# Changing a nanobody against a Bradyrhizobium PAS domain-containing protein

Target, a PAS domain-containing protein from Bradyrhizobium: MVETPMTAIVRVDRNGAISHWNAAAEQLFGFTSLEAIGSALELIIPPPSHACHRDGFARYVESGISTLPETVVAVGRHKNGQPVRFQISTRAVLDELGAIAGVEGLMRAD

Starting nanobody, numbered sequentially along its chain: QVQLQESGGGLVQAGGSLRLSCAASGTTFGYSYMGWYRQAPGKQREWVAGILDPSFIDYADFVKGRFTISRDNAKNTVFLQMNSLKPEDTAVYYCNRIRVIGFADLTPWGKGTQVTVSS

In silico complex, binder last:
Amino acid sequence: MVETPMTAIVRVDRNGAISHWNAAAEQLFGFTSLEAIGSALELIIPPPSHACHRDGFARYVESGISTLPETVVAVGRHKNGQPVRFQISTRAVLDELGAIAGVEGLMRAD
Amino acid sequence: QVQLQESGGGLVQAGGSLRLSCAASGTTFGYSYMGWYRQAPGKQREWVAGILDPSFIDYADFVKGRFTISRDNAKNTVFLQMNSLKPEDTAVYYCNRIRVIGFADLTPWGKGTQVTVSS
């Protein structure tokens, strides 16, 4: 394993439903994996930003093209409602045919 | 494209106050998470405060209790009220959008506004 204990790993499927949520993600966002898996990623996105996220996510899944740097600072919403600031890098998760099956984010507290 | 212009800087004595403004043009902030940053000579740019709305605000520890971030979406403007200023607050101050988890385009940095706090 090349990740540190503080690296949160969150994976979503093509529809944006959370499919993986490690212990570091539980620490970072306050939701347990039981609470998070199966929920839409909007669980950790403040409601005013939901539309922008959906549009950007759909574009990314369709093309695999991102205009963002490999790693950027981003903010999410903790279970308690407060901002969580972190560095994030994302990658496409591919199926056996090479089509995009989901997206994985690696996050470290900032 | 969003273009950002910072203003309100100046020279002030330690213990004084300044209010910075950040106006966007070209397009609205929308519900972007906006942040203030600062950069002293020879140092890396550092985050100071961020705001999405009045219930979604955060501050760096070194300014907590002294600075207040706010926004007026009707004026497409973000503010930073800076009280109890110290010489170590001397820097060029910048505003910018911060990505909310999800996808958004980058915004070019503005020229910033100089804050100089004399002892």

All structures and binding effects here come from computational prediction, not laboratory measurement.

## Design 1

Computed p.Asp58Asn + p.Ile101Phe against the baseline, the starting nanobody: strongly negative for binding. In the baseline, CDR2's Asp58 rests on target Pro83 and forms a salt bridge with target Arg85. CDR3's Ile101 sits among target Ile44, Ile45, Val75, Phe86 and Ile88, with a backbone hydrogen bond to Val75. The variant cannot be placed reliably. Lost charge, crowding by the new ring, or both could be responsible.

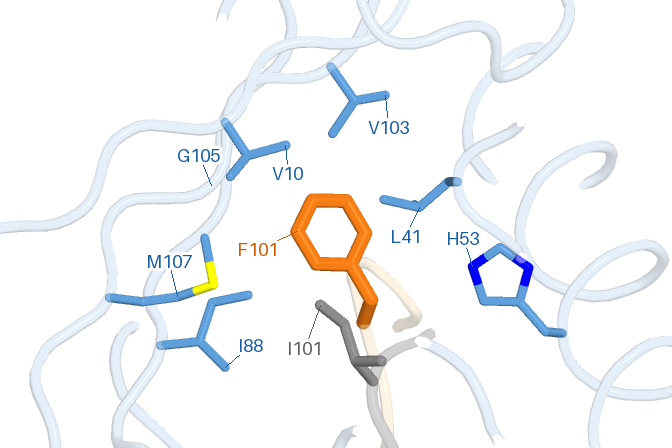
Binder p.Ile101Phe near target Leu41, His53 and Ile88, with the old side chain gray, the new one orange and target residues blue. In every panel, a dashed line is a polar contact in that particular model; some don't hold up in repeat predictions, and the text doesn't count them.

## Design 2

Flag on p.Asp105Ser: a possible no-op for predicted affinity. CDR3's Asp105 only grazes target Thr67, and serine finds no lasting partner. Binder Ile101 also loses touch with target Ile45. The acid seems to contribute little, and the baseline stands.

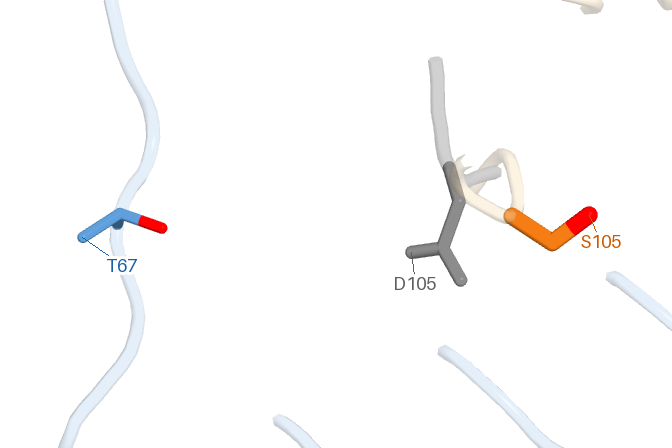
Binder p.Asp105Ser beside target Thr67.

## Design 3

p.Leu52Ala is worth a look, because it impairs predicted binding. CDR2's Leu52 lies against Pro46 in a target loop, whereas the alanine variant has no dependable bound structure. A methyl group is probably too short to cover the proline ring.

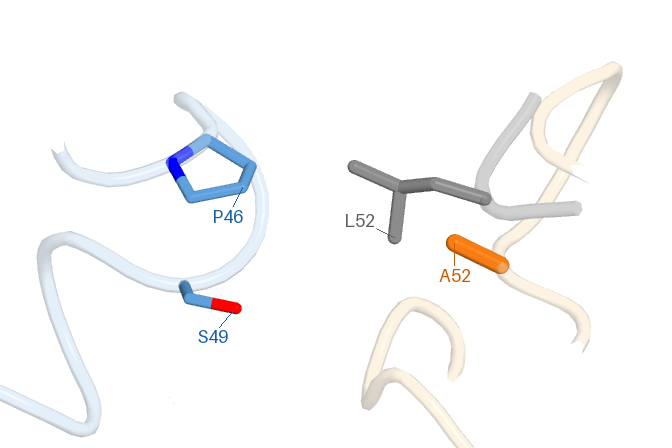
Binder p.Leu52Ala near target Pro46 and Ser49.

## Design 4

The binder bearing p.Ile101Leu is predicted to stick about as well as the baseline. Leucine keeps target Ile44, Ile45, Phe86 and the backbone bond to Val75, but trades packing with Val75 and Ile88 for Leu41 and His53. Binder Phe103 gains target His53, while binder Val100 loses target Val75. This hydrophobic pocket appears to accept either isomer. The baseline keeps isoleucine.

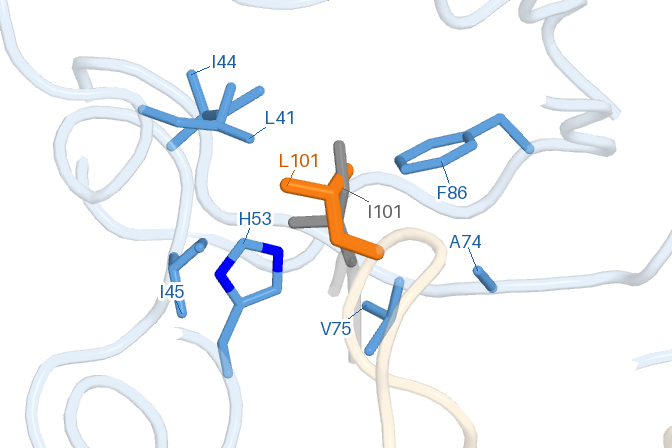
Binder p.Ile101Leu among target Leu41, Ile44, Ile45, His53, Val75 and Phe86.

## Design 5

Variant p.Ser55Ala, modelled against the target: essentially no change in affinity, so it is not retained. CDR2's Ser55 brushes target Gly81 and Gln82, and alanine makes no persistent contact. The salt bridge from binder Asp58 to target Arg85 also disappears, suggesting that neither it nor the hydroxyl is crucial.

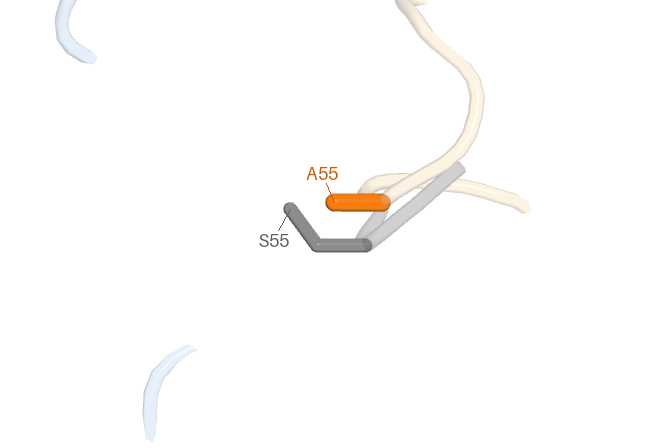
Binder p.Ser55Ala, with no target residue close enough to draw.

## Design 6

It would seem that p.Val100Pro leaves predicted affinity lower. CDR3's Val100 touches target Pro46, Ser49 and Val75, and sits between binder residues 99 and 101, which both bond to Val75's backbone. With proline, the binding mode becomes uncertain. Its ring restricts the main chain and may distort this pairing.

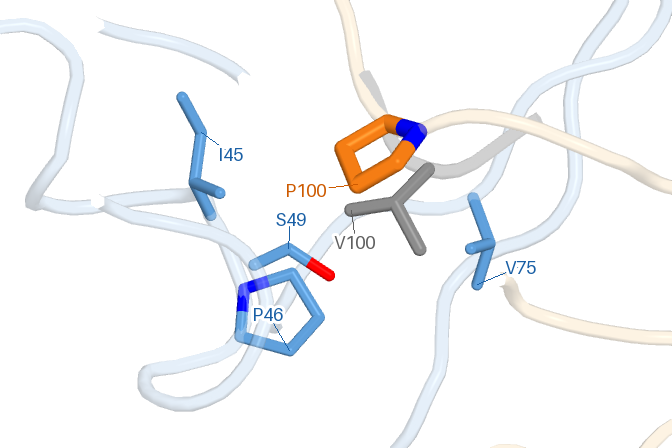
Binder p.Val100Pro near target Pro46, Ser49 and Val75.

## Design 7

Computed p.Leu52Ile + p.Phe56Tyr against the baseline: strongly negative for binding. Both CDR2 residues originally meet target Pro46, and Phe56 also nestles against target Val75, Arg77, Gln82 and Pro83. No trustworthy complex emerges. Shifting a branch and adding a hydroxyl are modest changes, so the fit may be tight, but their effects cannot be separated here.

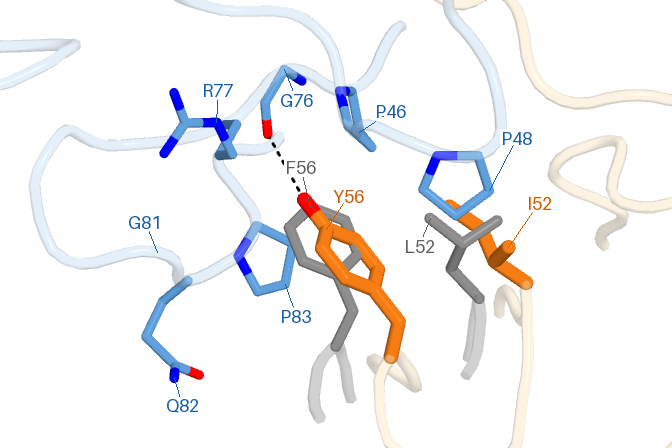
Binder p.Leu52Ile + p.Phe56Tyr near target Pro46, Arg77, Gln82 and Pro83.

## Design 8

Flag on p.Phe56Leu: a possible large loss in predicted affinity. The binder gives up the ring lying between target Pro46 and Pro83, and no longer settles into a convincing position. Leucine is hydrophobic too, so the site probably needs phenylalanine's size and flat face.

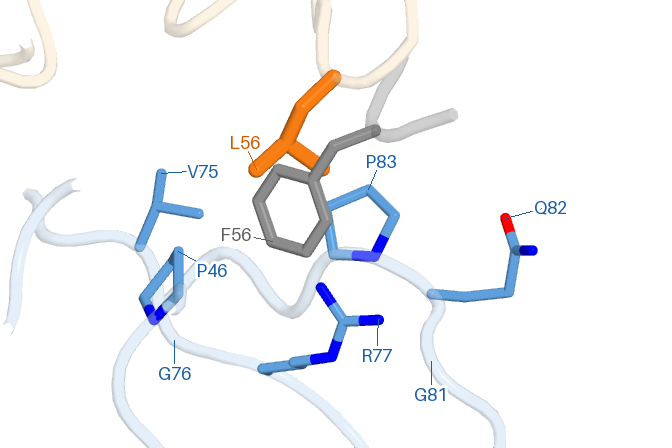
Binder p.Phe56Leu near target Pro46, Val75, Arg77 and Pro83.

## Design 9

p.Asp105Ala is worth a look, because it hardly moves predicted binding. Like serine, alanine gives up the faint contact with target Thr67. Binder Asp58 loses its bridge to target Arg85, and binder Ile101 loses target Ile45. Position 105 again looks tolerant, and the baseline stays.

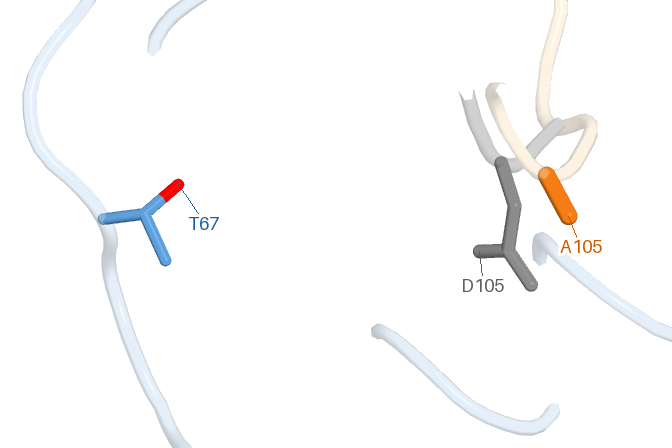
Binder p.Asp105Ala beside target Thr67.

## Design 10

The binder bearing p.Tyr33Arg is predicted to stick far worse than the baseline. CDR1's Tyr33 leans on Val75 in a target strand, while the arginine variant yields no reliable arrangement. A positive charge plausibly suits neither that nonpolar surface nor a site that includes target Arg85.

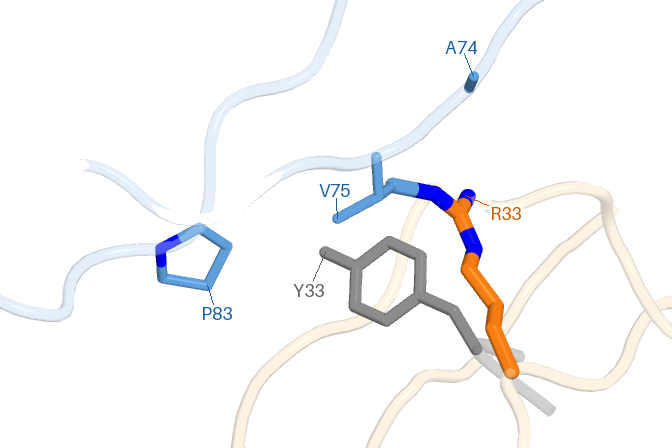
Binder p.Tyr33Arg near target Ala74, Val75 and Pro83.

## Design 11

Variant p.Ile98Leu + p.Phe103Asp, modelled against the target: a loss in affinity. In the baseline's CDR3, Ile98 has no regular partner, while Phe103 lies along a target helix at Gly56, Phe57 and Tyr60. The variant's placement is unresolved. Putting an acid on that aromatic patch is the likelier cause, though neither change is tested alone.

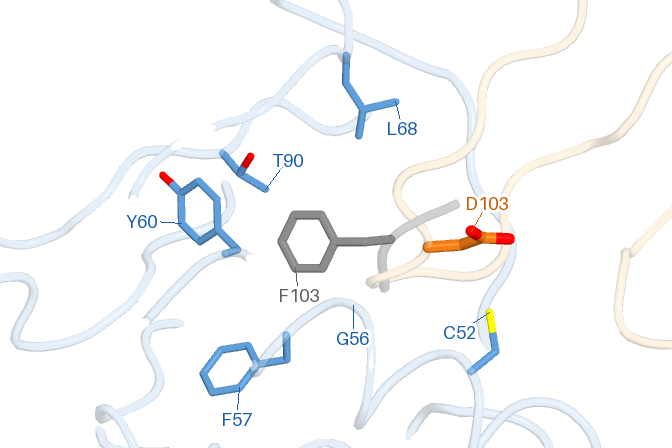
Binder p.Phe103Asp near target Gly56, Phe57 and Tyr60.

## Design 12

It would seem that p.Tyr31Asp + p.Tyr33Val leaves predicted affinity about where it was. In CDR1, Tyr31's contact with target Pro48 gives way to a backbone hydrogen bond between Asp31 and target Ser49. Val33 scarcely reaches target Val75. Binder Val100 and Ile101 also lose packing with Val75, and Ile101 with target Ile45. Neither tyrosine appears indispensable, although gains and losses may cancel. The pair is not kept.

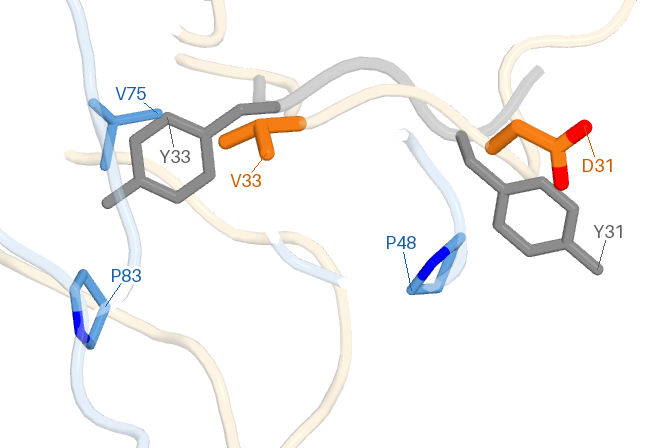
Binder p.Tyr31Asp + p.Tyr33Val near target Pro48, Val75 and Pro83.

## Design 13

Computed p.Tyr31Asp + p.Ile98Glu against the baseline: positive for binding. Asp31 contacts target Pro48, as tyrosine did. Glu98 turns an unengaged position into a salt bridge with target Arg85, while binder Asp58 loses its own bridge and binder Val100 loses target Val75. Glutamate may be the better-placed partner for the arginine, but its contribution is not isolated. Both changes enter the baseline.

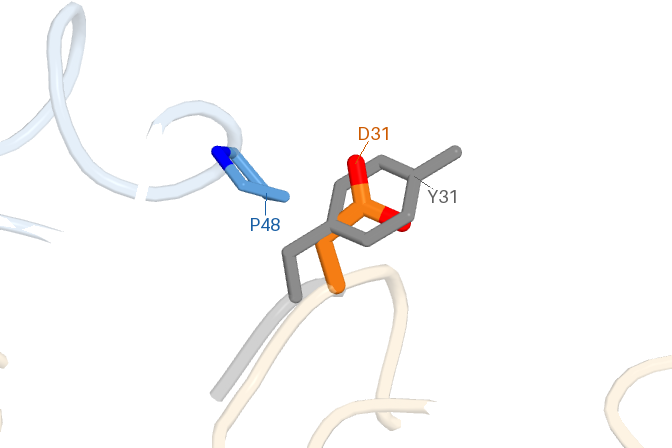
Binder p.Tyr31Asp beside target Pro48.

## Design 14

Flag on p.Phe56Tyr: a possible large loss in predicted affinity. Binder Phe56 still fits against target Pro46, Val75, Arg77, Gln82 and Pro83, and adding only a hydroxyl leaves no credible complex. This change could therefore account for design 7. With leucine also disfavored, the site seems to need a flat ring without a polar extension.

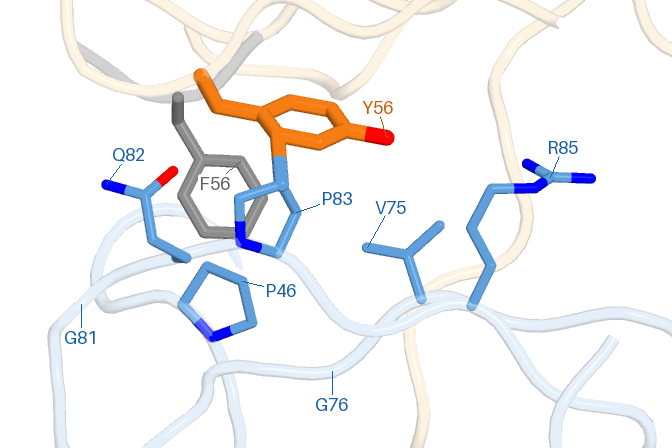
Binder p.Phe56Tyr near target Pro46, Val75, Gln82 and Pro83.

## Design 15

p.Arg99Leu + p.Ile101Leu is worth a look, because it improves predicted binding. CDR3's Leu99 keeps arginine's contacts with target Val72 and Ala74 and recovers Leu68, which the starting design touched. Leu101 retains target Ile44 and Phe86, exchanges packing with Val75 and Gly76 for Leu41 and Ile45, and adds a backbone hydrogen bond involving His53. Both residues keep their backbone bonds to target Val75.

Leucine plausibly suits the nonpolar surroundings of position 99 better than a charged residue does. However, p.Ile101Leu alone was neutral only on an earlier baseline, so the credit remains uncertain. Both changes carry forward.

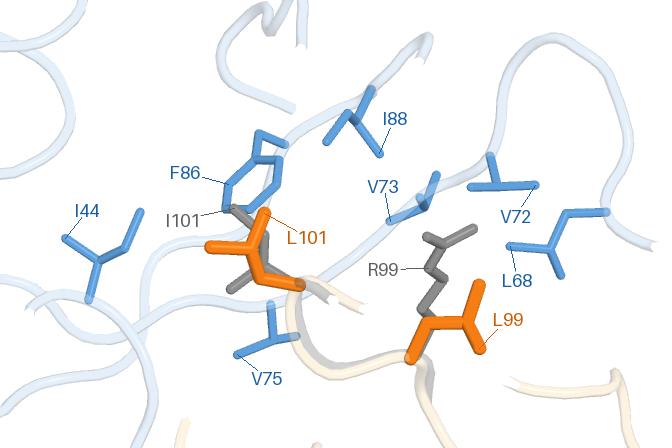
Binder p.Arg99Leu + p.Ile101Leu near target Ile44, Leu68, Val72, Val75 and Phe86.

## Design 16

The binder bearing p.Asp58Asn is predicted to stick worse than the baseline. Both side chains rest on target Pro83, and the baseline already lacks a salt bridge here, so the contacts do not explain the loss. Longer-range attraction to target Arg85 may matter.

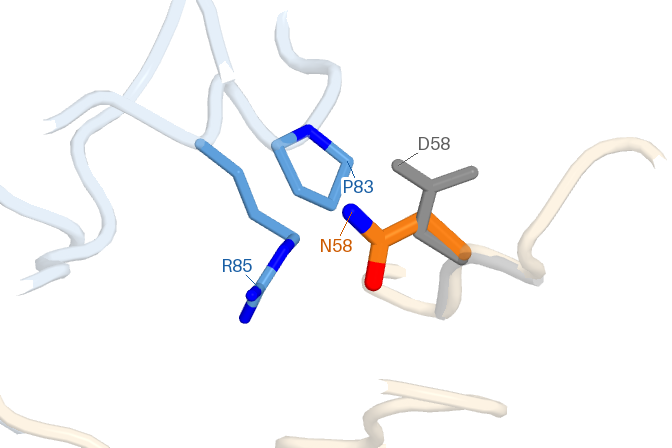
Binder p.Asp58Asn near target Pro83 and Arg85.

## Design 17

Variant p.Tyr33Leu, modelled against the target: a gain in affinity. Leucine keeps the contact with target Val75. Elsewhere, binder Leu101 now packs against target His53, and binder Phe103 reaches target Val103. A medium-sized nonpolar residue may let the binder seat more closely than tyrosine allows, without valine's short reach or arginine's charge. The change joins the baseline.

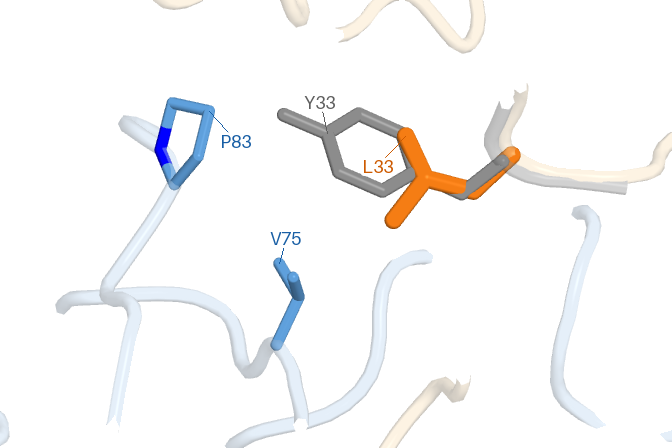
Binder p.Tyr33Leu near target Val75 and Pro83.

## Design 18

It would seem that p.Asp58Asn + p.Thr107Leu leaves predicted affinity lower. Asn58 keeps target Pro83, and neither threonine nor leucine at CDR3 position 107 engages the target consistently. Binder Phe103 loses target Thr90 and Val103, and binder Leu106 loses target Leu68. The result agrees with design 16, leaving the role of p.Thr107Leu unclear. The baseline is unchanged.

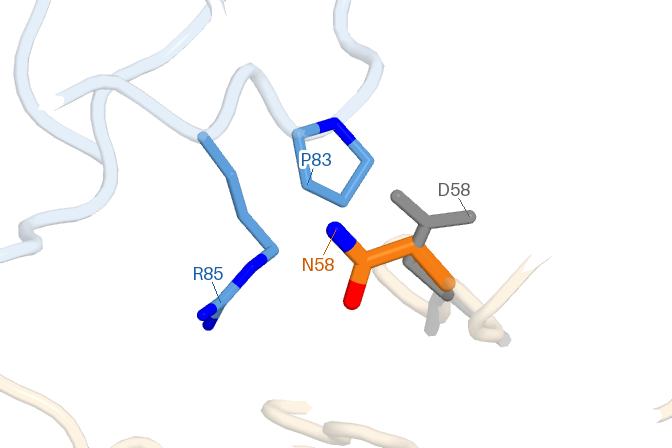
Binder p.Asp58Asn near target Pro83 and Arg85.

## The resulting binder

Design 17 is the best overall, carrying p.Tyr31Asp + p.Tyr33Leu + p.Ile98Glu + p.Arg99Leu + p.Ile101Leu. Its interface is confidently modelled, and its predicted binding is far better than the starting nanobody's.

Final sequence: QVQLQESGGGLVQAGGSLRLSCAASGTTFGDSLMGWYRQAPGKQREWVAGILDPSFIDYADFVKGRFTISRDNAKNTVFLQMNSLKPEDTAVYYCNRELVLGFADLTPWGKGTQVTVSS

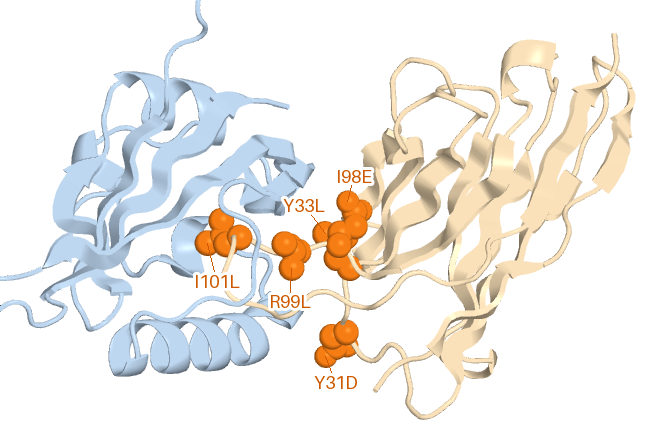
The whole final complex, with the target pale blue, the binder pale orange and side chains that differ from the start as orange spheres.

## What this target wants

The predictions favor a largely hydrophobic CDR3 paired with the target's backbone at Val75. Binder Leu99 covers target Leu68, Val72 and Ala74. Leucine or isoleucine at binder position 101 fills the pocket around target Ile44 and Phe86, with Val100 preferred to proline in between. Binder Phe103 covers the target helix from His53 to Tyr60, and Leu106 adds contact with target Leu68.

In the other loops, the models favor binder Leu52 and Phe56 around target Pro46, and binder Leu33 against target Val75. Acidic side chains at binder positions 58 and 98 appear to suit target Arg85, which framework Trp47 also touches. Binder positions 31, 55 and 105 look more permissive.

The predictions argue against shortening binder Leu52, replacing Phe56 with leucine or tyrosine, placing arginine at 33 or proline at 100, and neutralizing Asp58. Phenylalanine at binder position 101 and aspartate at 103 are also suspect, though each appears only alongside another change.